The target is the COX assembly mitochondrial protein from Trichomonascaceae.

Target sequence: MSSTPATAHTNLSSETSSTTATSASSGRKVPAWMLAPYEEKEVRARCQEQADRMCADKFLAFGRCSEKNQLLFSWKCAEQKKAMIDCVAYWGSTEKFEEVQDRYITEKQEKLRKEGRL

Starting minibinder sequence: DEERLEMYAFQYLALELALRHGLISREEYEERVRRVRRRFRKLPGSDEEKERAARRHLREFFGAFFNN

Predicted starting complex, target first:
């Protein structure tokens, strides 16, 4: 199925005023161990915030270097830039993303337990 | 232009993250932000517009690592 690059949501949006015939599957409940799309977005945001926190000193070092070396920035600050990029790449790795995701799922399961679903 | 906007974005980000995570005081943050704004005053736009563009640039920078 081709993606709908014409900004149509799916082929369904152009058919009629009532399009319930083809898909209610996207509205299905997500199990507690799975994440809905809005939860996946939250996990990514948490991972990015973690990277900000863990790499703040690298950003500060790069920023200070760029202040001192306005004319020769690309040359003088390449090491600091690499350190910053490497730090963000490390904390953005699949392994670190999965660690954040696992913590989020654990929090979700504990909430469900406290709500008396168990 | 693009290179100078990138310099602005990272110098501004560095100060925001440093303040948020306790690496510099609020007084140092405010002084350094004033220096950054003066240093890049020839870039087009108000300080607010430049700060908005800088945050957009940084979102794109981080997005290259977290969009998988």
């Amino acid at each position: 199925m081709s993606s709908t690059p014409a900004t149509a949501h799916t082929n369904l949006s152009s058919e009629t005023s009532s399009t319930t015939a083809t898909s209610a599957s996207s509205g299905r409940k997500v199990p507690a161990w799975m994440l809905a799309p809005y939860e996946e977005k939250e996990v990514r945001a948490r991972c990015q915030e973690q990277a900000d926190r863990m790499c703040a000193d690298k950003f500060l070092a790069f920023g200070r270097c760029s202040e001192k070396n306005q004319l020769l920035f690309s040359w003088k600050c390449a090491e600091q830039k690499k350190a910053m990029i490497d730090c963000v790449a490390y904390w953005g790795s699949t392994e670190k993303f999965e660690e954040v995701q696992d913590r989020y799922i654990t929090e979700k399961q504990e909430k469900l337990r406290k709500e008396g679903r168990l | 232009d693009e290179e100078r906007l990138e310099m602005y974005a990272f110098q501004y980000l560095a100060l925001e993250l440093a303040l948020r995570h306790g690496l510099i005081s609020r007084e140092e943050y405010e002084e350094r932000v004033r220096r950054v704004r003066r240093r890049f005053r020839k870039l087009p736009g108000s300080d607010e517009e430049k700060e908005r563009a800088a945050r957009r640039h940084l979102r794109e920078f981080f997005g290259a690592f977290f969009n998988n």

The structures and binding effects described here, however plausible, are computed predictions rather than measurements.

## Step 1: Position 10

F10, in the binder's first helix, rests against target F59, F62 and M84. True or false: F to R at position 10 weakens predicted binding.

True, and the starting sequence remains the working design. The variant has no reliable placement on the target, probably because charged arginine suits this hydrophobic patch poorly.

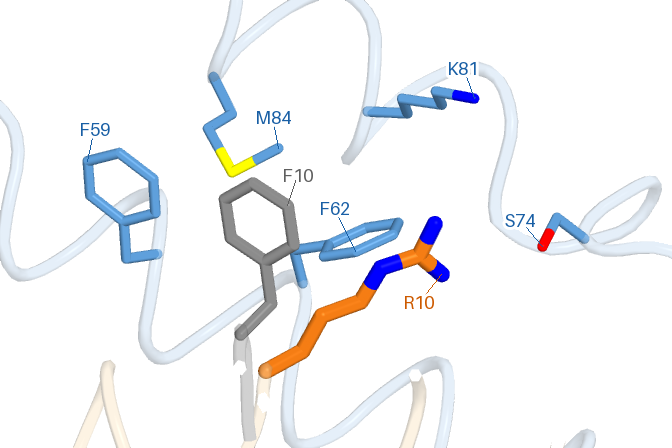
F to R at position 10, with the old side chain in gray, the new one in orange, and target residues including F59, F62 and M84 in blue. In every panel, a dashed line is a polar contact in that particular model; only those that persist from model to model count as bonds in the text.

## Step 2: Position 62

The binder's own F62, in helix 3, touches target Q48, F59 and V88. Would a variant with F to I at position 62 outcompete the working design?

Yes, by a wide predicted margin, and it becomes the working design. I62 keeps those partners and adds target A51. Binder L58 gains target F59 and binder F65 gains target G92, while binder L13 loses target F59. The smaller side chain may let helix 3 settle more snugly.

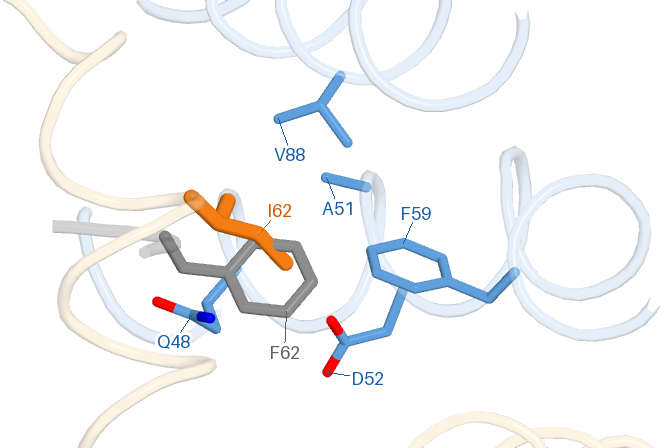
F to I at position 62, beside target Q48, A51, F59 and V88.

## Step 3: Position 17

Binder L17, in helix 1, lies against target D52 and F59. How would L to H at position 17 change engagement with the target?

It greatly weakens predicted engagement, so leucine stays. No dependable bound arrangement emerges. A polar ring probably cannot reproduce leucine's fit against target F59.

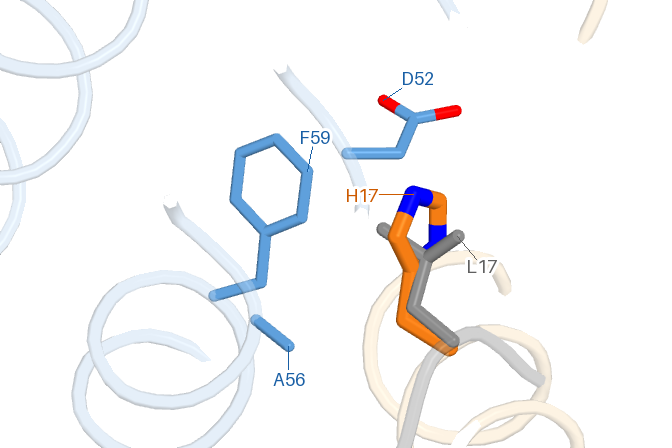
L to H at position 17, near target D52, A56 and F59.

## Step 4: Position 17 again

Binder L17 still meets target D52 and F59. Does L to V at position 17 improve binding, or is it a liability?

It is a severe predicted liability and is dropped. V17 touches target D52 and A56 but misses F59. Elsewhere, binder E3 and E6 gain contacts, while binder L23 loses target D57 and binder F61 loses target V88. Hydrophobicity alone seems insufficient without leucine's reach.

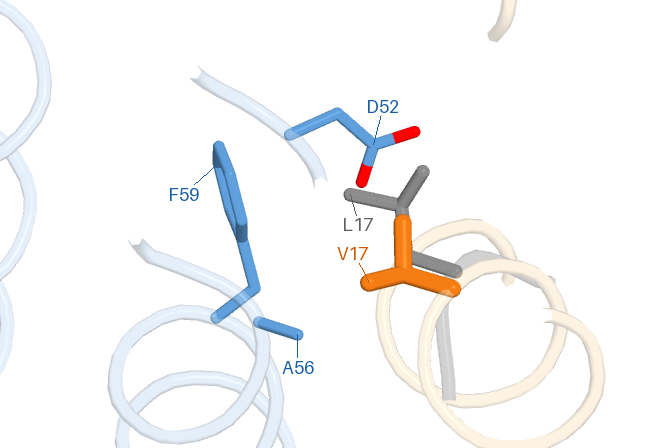
L to V at position 17, near target D52, A56 and F59.

## Step 5: Position 66

Binder F66, in helix 3, sits against target C47, Q48, G92 and F97. Does F to W at position 66 make this a weaker binder?

Yes, it is predicted to be weaker, and phenylalanine stays. W66 retains target C47, Q48 and G92 and hydrogen-bonds to the G92 backbone, but loses F97. The new bond may not repay a poorer fit of the larger ring.

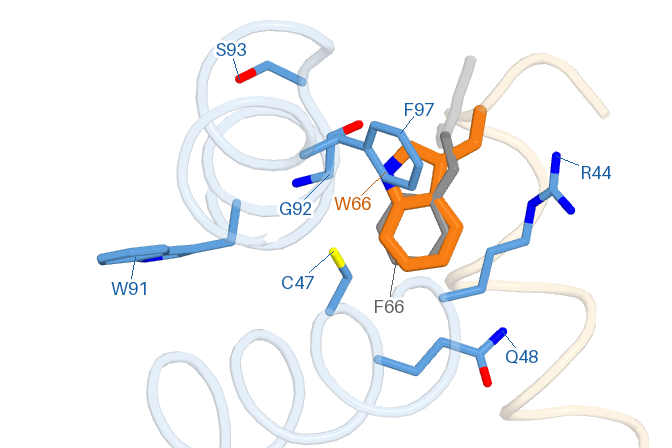
F to W at position 66, with target C47, Q48, G92 and F97.

## Step 6: Position 59

Binder R59, in helix 3, leans on target Q48. Would the binder bind better or worse after R to E at position 59?

Worse, according to the prediction, so arginine remains. E59 only grazes target Q48, suggesting that the shorter side chain lacks the necessary reach. The reversed charge may also matter.

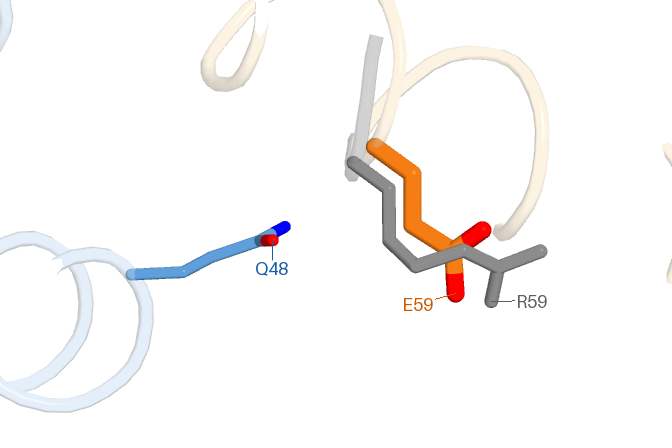
R to E at position 59, beside target Q48.

## Step 7: Position 23

Binder L23, in the loop after helix 1, nestles against target A56, D57 and L60. True or false: L to V at position 23 weakens binding.

True, predicted binding falls sharply, and the substitution is discarded. The variant cannot be placed on the target with any certainty. Valine may be too short to cover this patch from the loop.

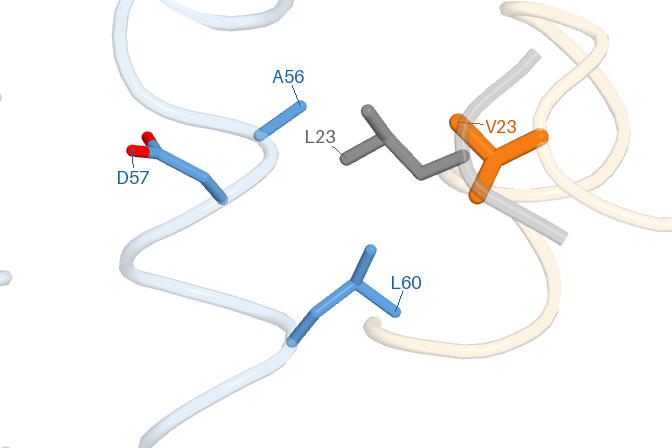
L to V at position 23, with target A56, D57 and L60.

## Step 8: Position 61

Binder F61, in helix 3, contacts target F59, M84, I85 and V88. Would a variant with F to S at position 61 outcompete the working design?

No, it is expected to lose heavily, so phenylalanine is retained. No trustworthy complex emerges. Small, polar serine would probably leave a gap where the ring covers hydrophobic side chains.

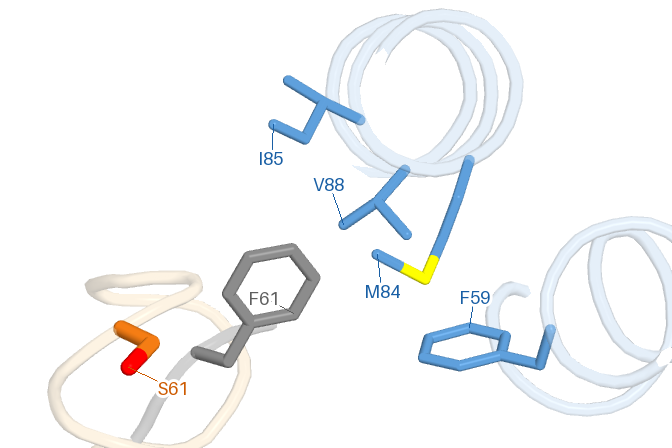
F to S at position 61, with the variant superimposed on the earlier design's pose beside target F59, M84, I85 and V88.

## Step 9: Position 32

Binder R32, in helix 2, forms a salt bridge with target E67 but also lies near positively charged target R64. How would R to M at position 32 change engagement?

It weakens modelled engagement and is not kept. M32 only brushes target R64 and E67, while binder F61 loses target V88 and binder F65 loses target G92. Losing the salt bridge with nothing to replace it may outweigh any relief from repulsion.

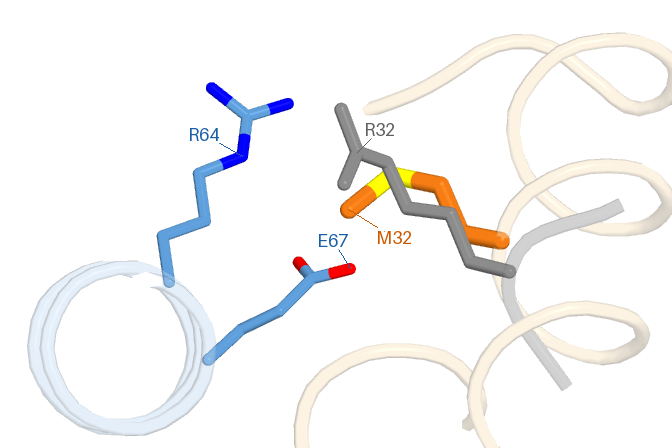
R to M at position 32, near target R64 and E67.

## Step 10: Position 21

Binder H21, late in helix 1, touches target R53 and A56. Does H to Y at position 21 improve binding, or is it a liability?

It improves predicted binding and joins the working design. Y21 lies against target D52 and R53 and hydrogen-bonds to E49. Its longer reach and hydroxyl group probably help, even though binder F61 loses target V88 and binder F65 loses target G92. Those same losses occur in step 9, so they alone do not decide the outcome.

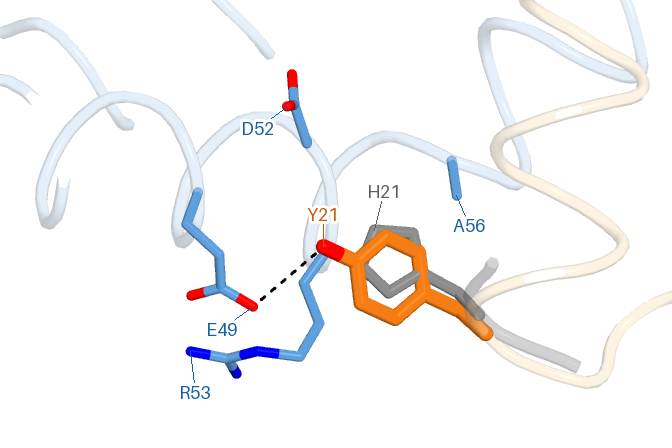
H to Y at position 21, with target E49, D52, R53 and A56.

## Step 11: Position 4

Binder R4, in helix 1, has no lasting contact with the target. Does R to M at position 4 make this a weaker binder?

No, predicted binding is essentially unchanged, and arginine stays. M4 also finds no consistent partner, which likely explains why removing the charge matters little.

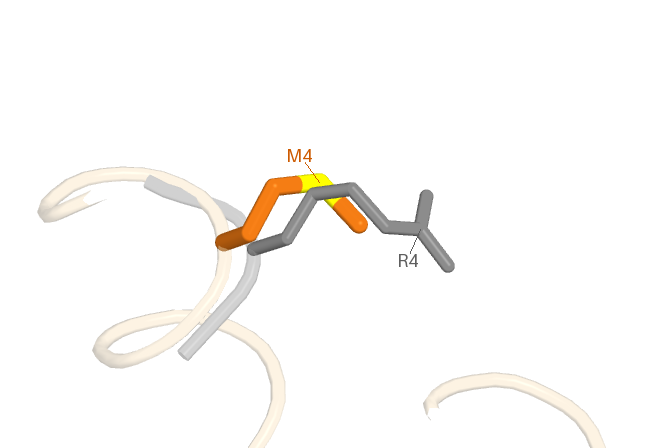
R to M at position 4, with no target residue close enough to show.

## Step 12: Position 67

Binder N67, in the tail after helix 3, just skims target R44. Would the binder bind better or worse after N to L at position 67?

Neither, it is expected to bind similarly, so asparagine remains. L67 makes no persistent target contact, suggesting that the original touch contributes little.

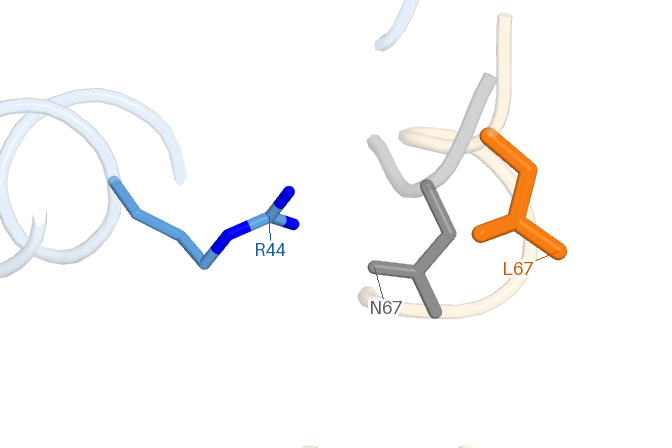
N to L at position 67, near target R44.

## Step 13: Position 14

Binder A14, in helix 1, sits against target F59. True or false: A to F at position 14 weakens binding.

True, the computed binding is weaker, and alanine stays. F14 reaches target F59 and M84, but binder F10 loses both, and binder I62 loses target F59. The large ring appears to crowd out its neighbors. New contacts from binder I24 to target L60 and binder N67 to target T94 seem not to compensate.

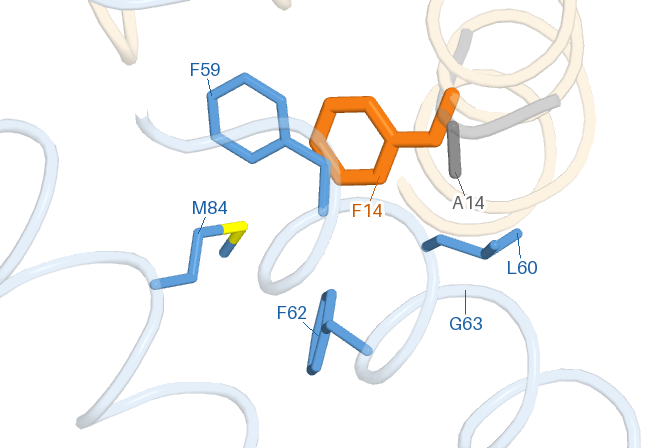
A to F at position 14, among target F59, L60, F62, G63 and M84.

## Step 14: Position 65

Binder F65, in helix 3, covers target I85, V88 and A89. Would a variant with F to Y at position 65 outcompete the working design?

Plausibly not; the prediction has them evenly matched, and phenylalanine is kept. Y65 touches the same residues, so the shared ring probably does the work while the hydroxyl is tolerated.

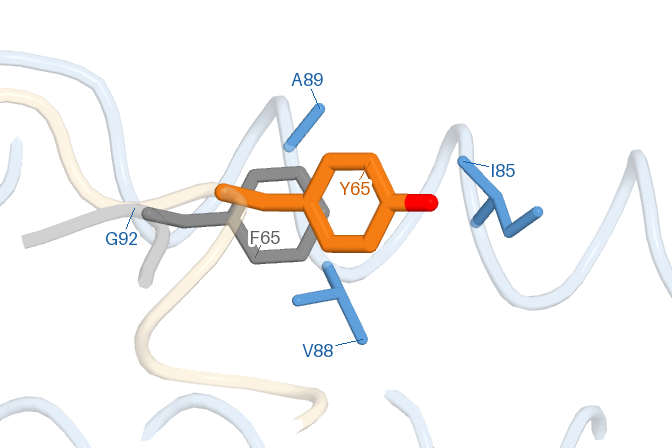
F to Y at position 65, with target I85, V88, A89 and G92.

## Step 15: Position 32 again

Binder R32 still pairs with target E67, close to the like charge of target R64. How would R to A at position 32 change engagement?

It leaves predicted engagement about the same and is not adopted. A32 has no regular target partner, but binder R35 now forms a salt bridge with target E67. That replacement, unseen with methionine, may explain the different outcomes, although the working design has also changed since step 9.

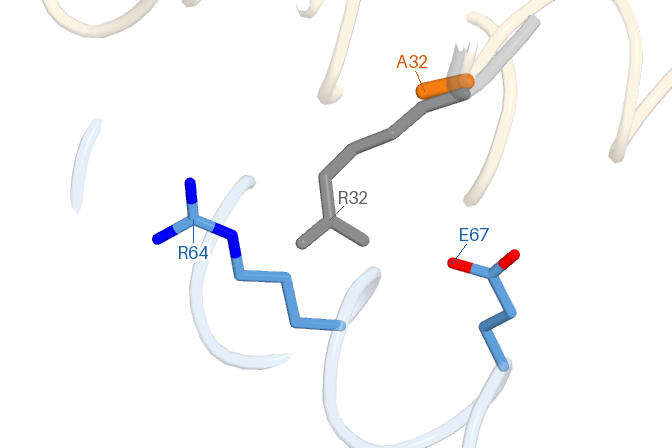
R to A at position 32, near target R64 and E67.

## Step 16: Position 21 again

Binder Y21 hydrogen-bonds to target E49 and rests on D52 and R53. Does Y to D at position 21 improve binding, or is it a liability?

It is a major predicted liability, so tyrosine stays. The variant's position on the target is unresolved. Aspartate lacks the ring that histidine and tyrosine offer, and target E49 and D52 probably repel its negative charge.

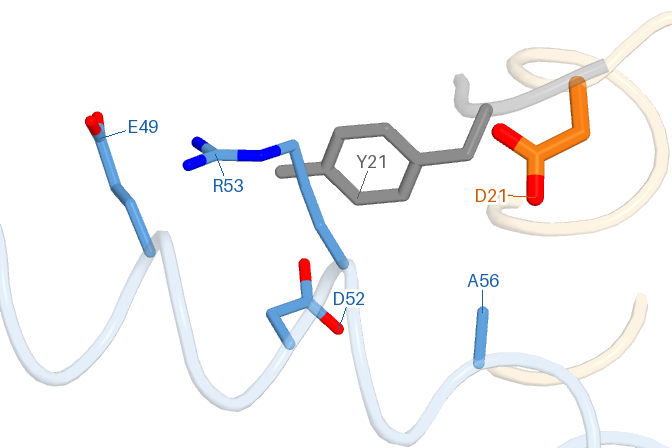
Y to D at position 21, with target E49, D52, R53 and A56.

## Step 17: Position 10 again

Binder F10 contacts target F59, F62 and M84. Does F to L at position 10 make this a weaker binder?

Yes, modelled binding weakens, and phenylalanine remains. L10 holds only target F62, and binder M7 loses target Q70. Together with the arginine result, this suggests that the patch needs a side chain that is both broad and hydrophobic.

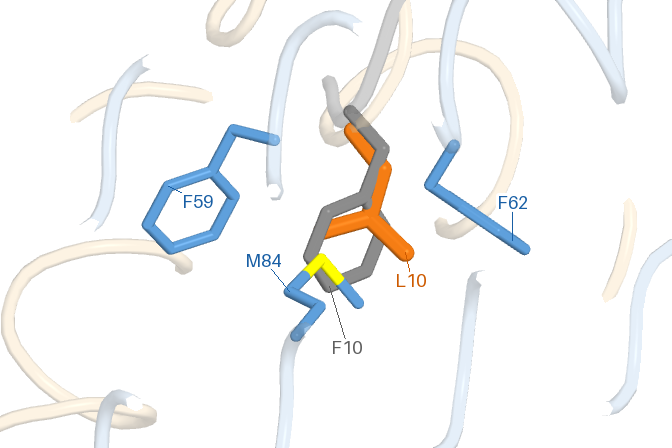
F to L at position 10, beside target F59, F62 and M84.

## Step 18: Position 8

Binder Y8, in helix 1, makes no sustained target contact. Would the binder bind better or worse after Y to L at position 8?

Better, by prediction, and the substitution enters the working design. L8 has no sustained contact either. Elsewhere, binder E3 hydrogen-bonds to target S74, binder M7 trades target Q70 for S66, and binder L13 regains target F59, while binder I62 loses target F59 and V88. Helix 1 may shift subtly, but these contacts do not clearly explain the gain.

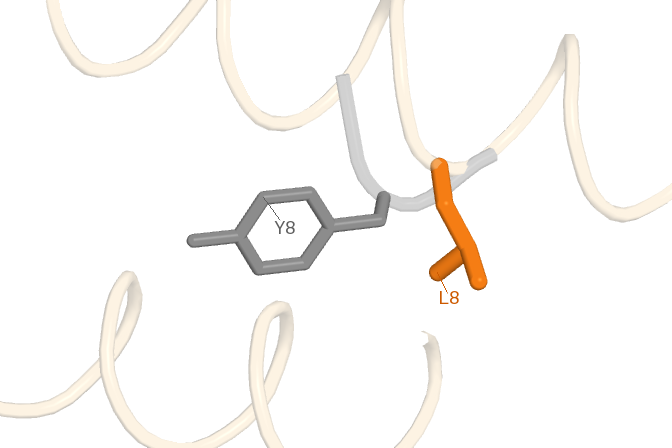
Y to L at position 8, with no target residue close enough to show.

## The resulting design

The best design overall combines F to I at position 62, H to Y at position 21 and Y to L at position 8. It is predicted to bind far better than the starting design, with a confidently modelled interface.

Final sequence: DEERLEMLAFQYLALELALRYGLISREEYEERVRRVRRRFRKLPGSDEEKERAARRHLREFIGAFFNN

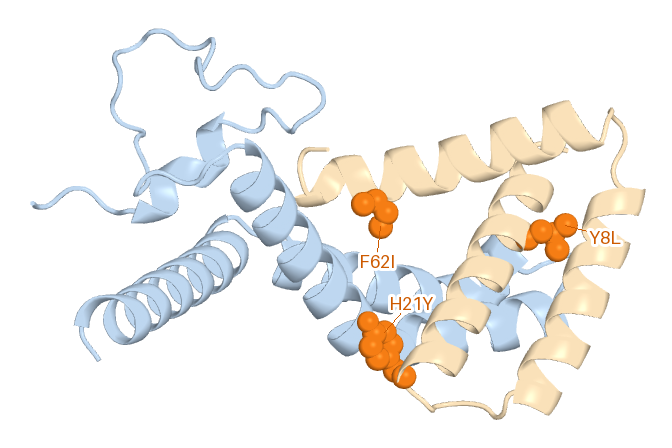
The whole final complex, with the target in pale blue, the binder in pale orange and side chains that differ from the start as orange spheres.

## What this target wants

The predictions favor close hydrophobic packing around target F59 and the neighboring L60, F62, M84 and V88. On the binder, that means broad aromatic rings at positions 10 and 61, leucine's reach at 17 and 23, and a small residue at 14. More bulk is not always useful: isoleucine is preferred to phenylalanine at 62, and phenylalanine to tryptophan at 66. Position 65 accepts phenylalanine or tyrosine, and leucine at 8 appears to help indirectly.

Around this core, the predictions favor tyrosine at binder position 21, against target D52 and R53. Its hydrogen bond to target E49 is absent from the final model, so packing may matter more. They also favor arginine at binder position 59 and a positive partner for target E67, which binder R32 or R35 can supply. Binder positions 4 and 67 seem indifferent to the substitutions tried.

For predicted binding, the changes to avoid are shortening the core's leucines, replacing F10 or F61 with something smaller, putting polar or charged groups into the core, crowding binder position 14, and placing an acidic side chain beside target E49 and D52.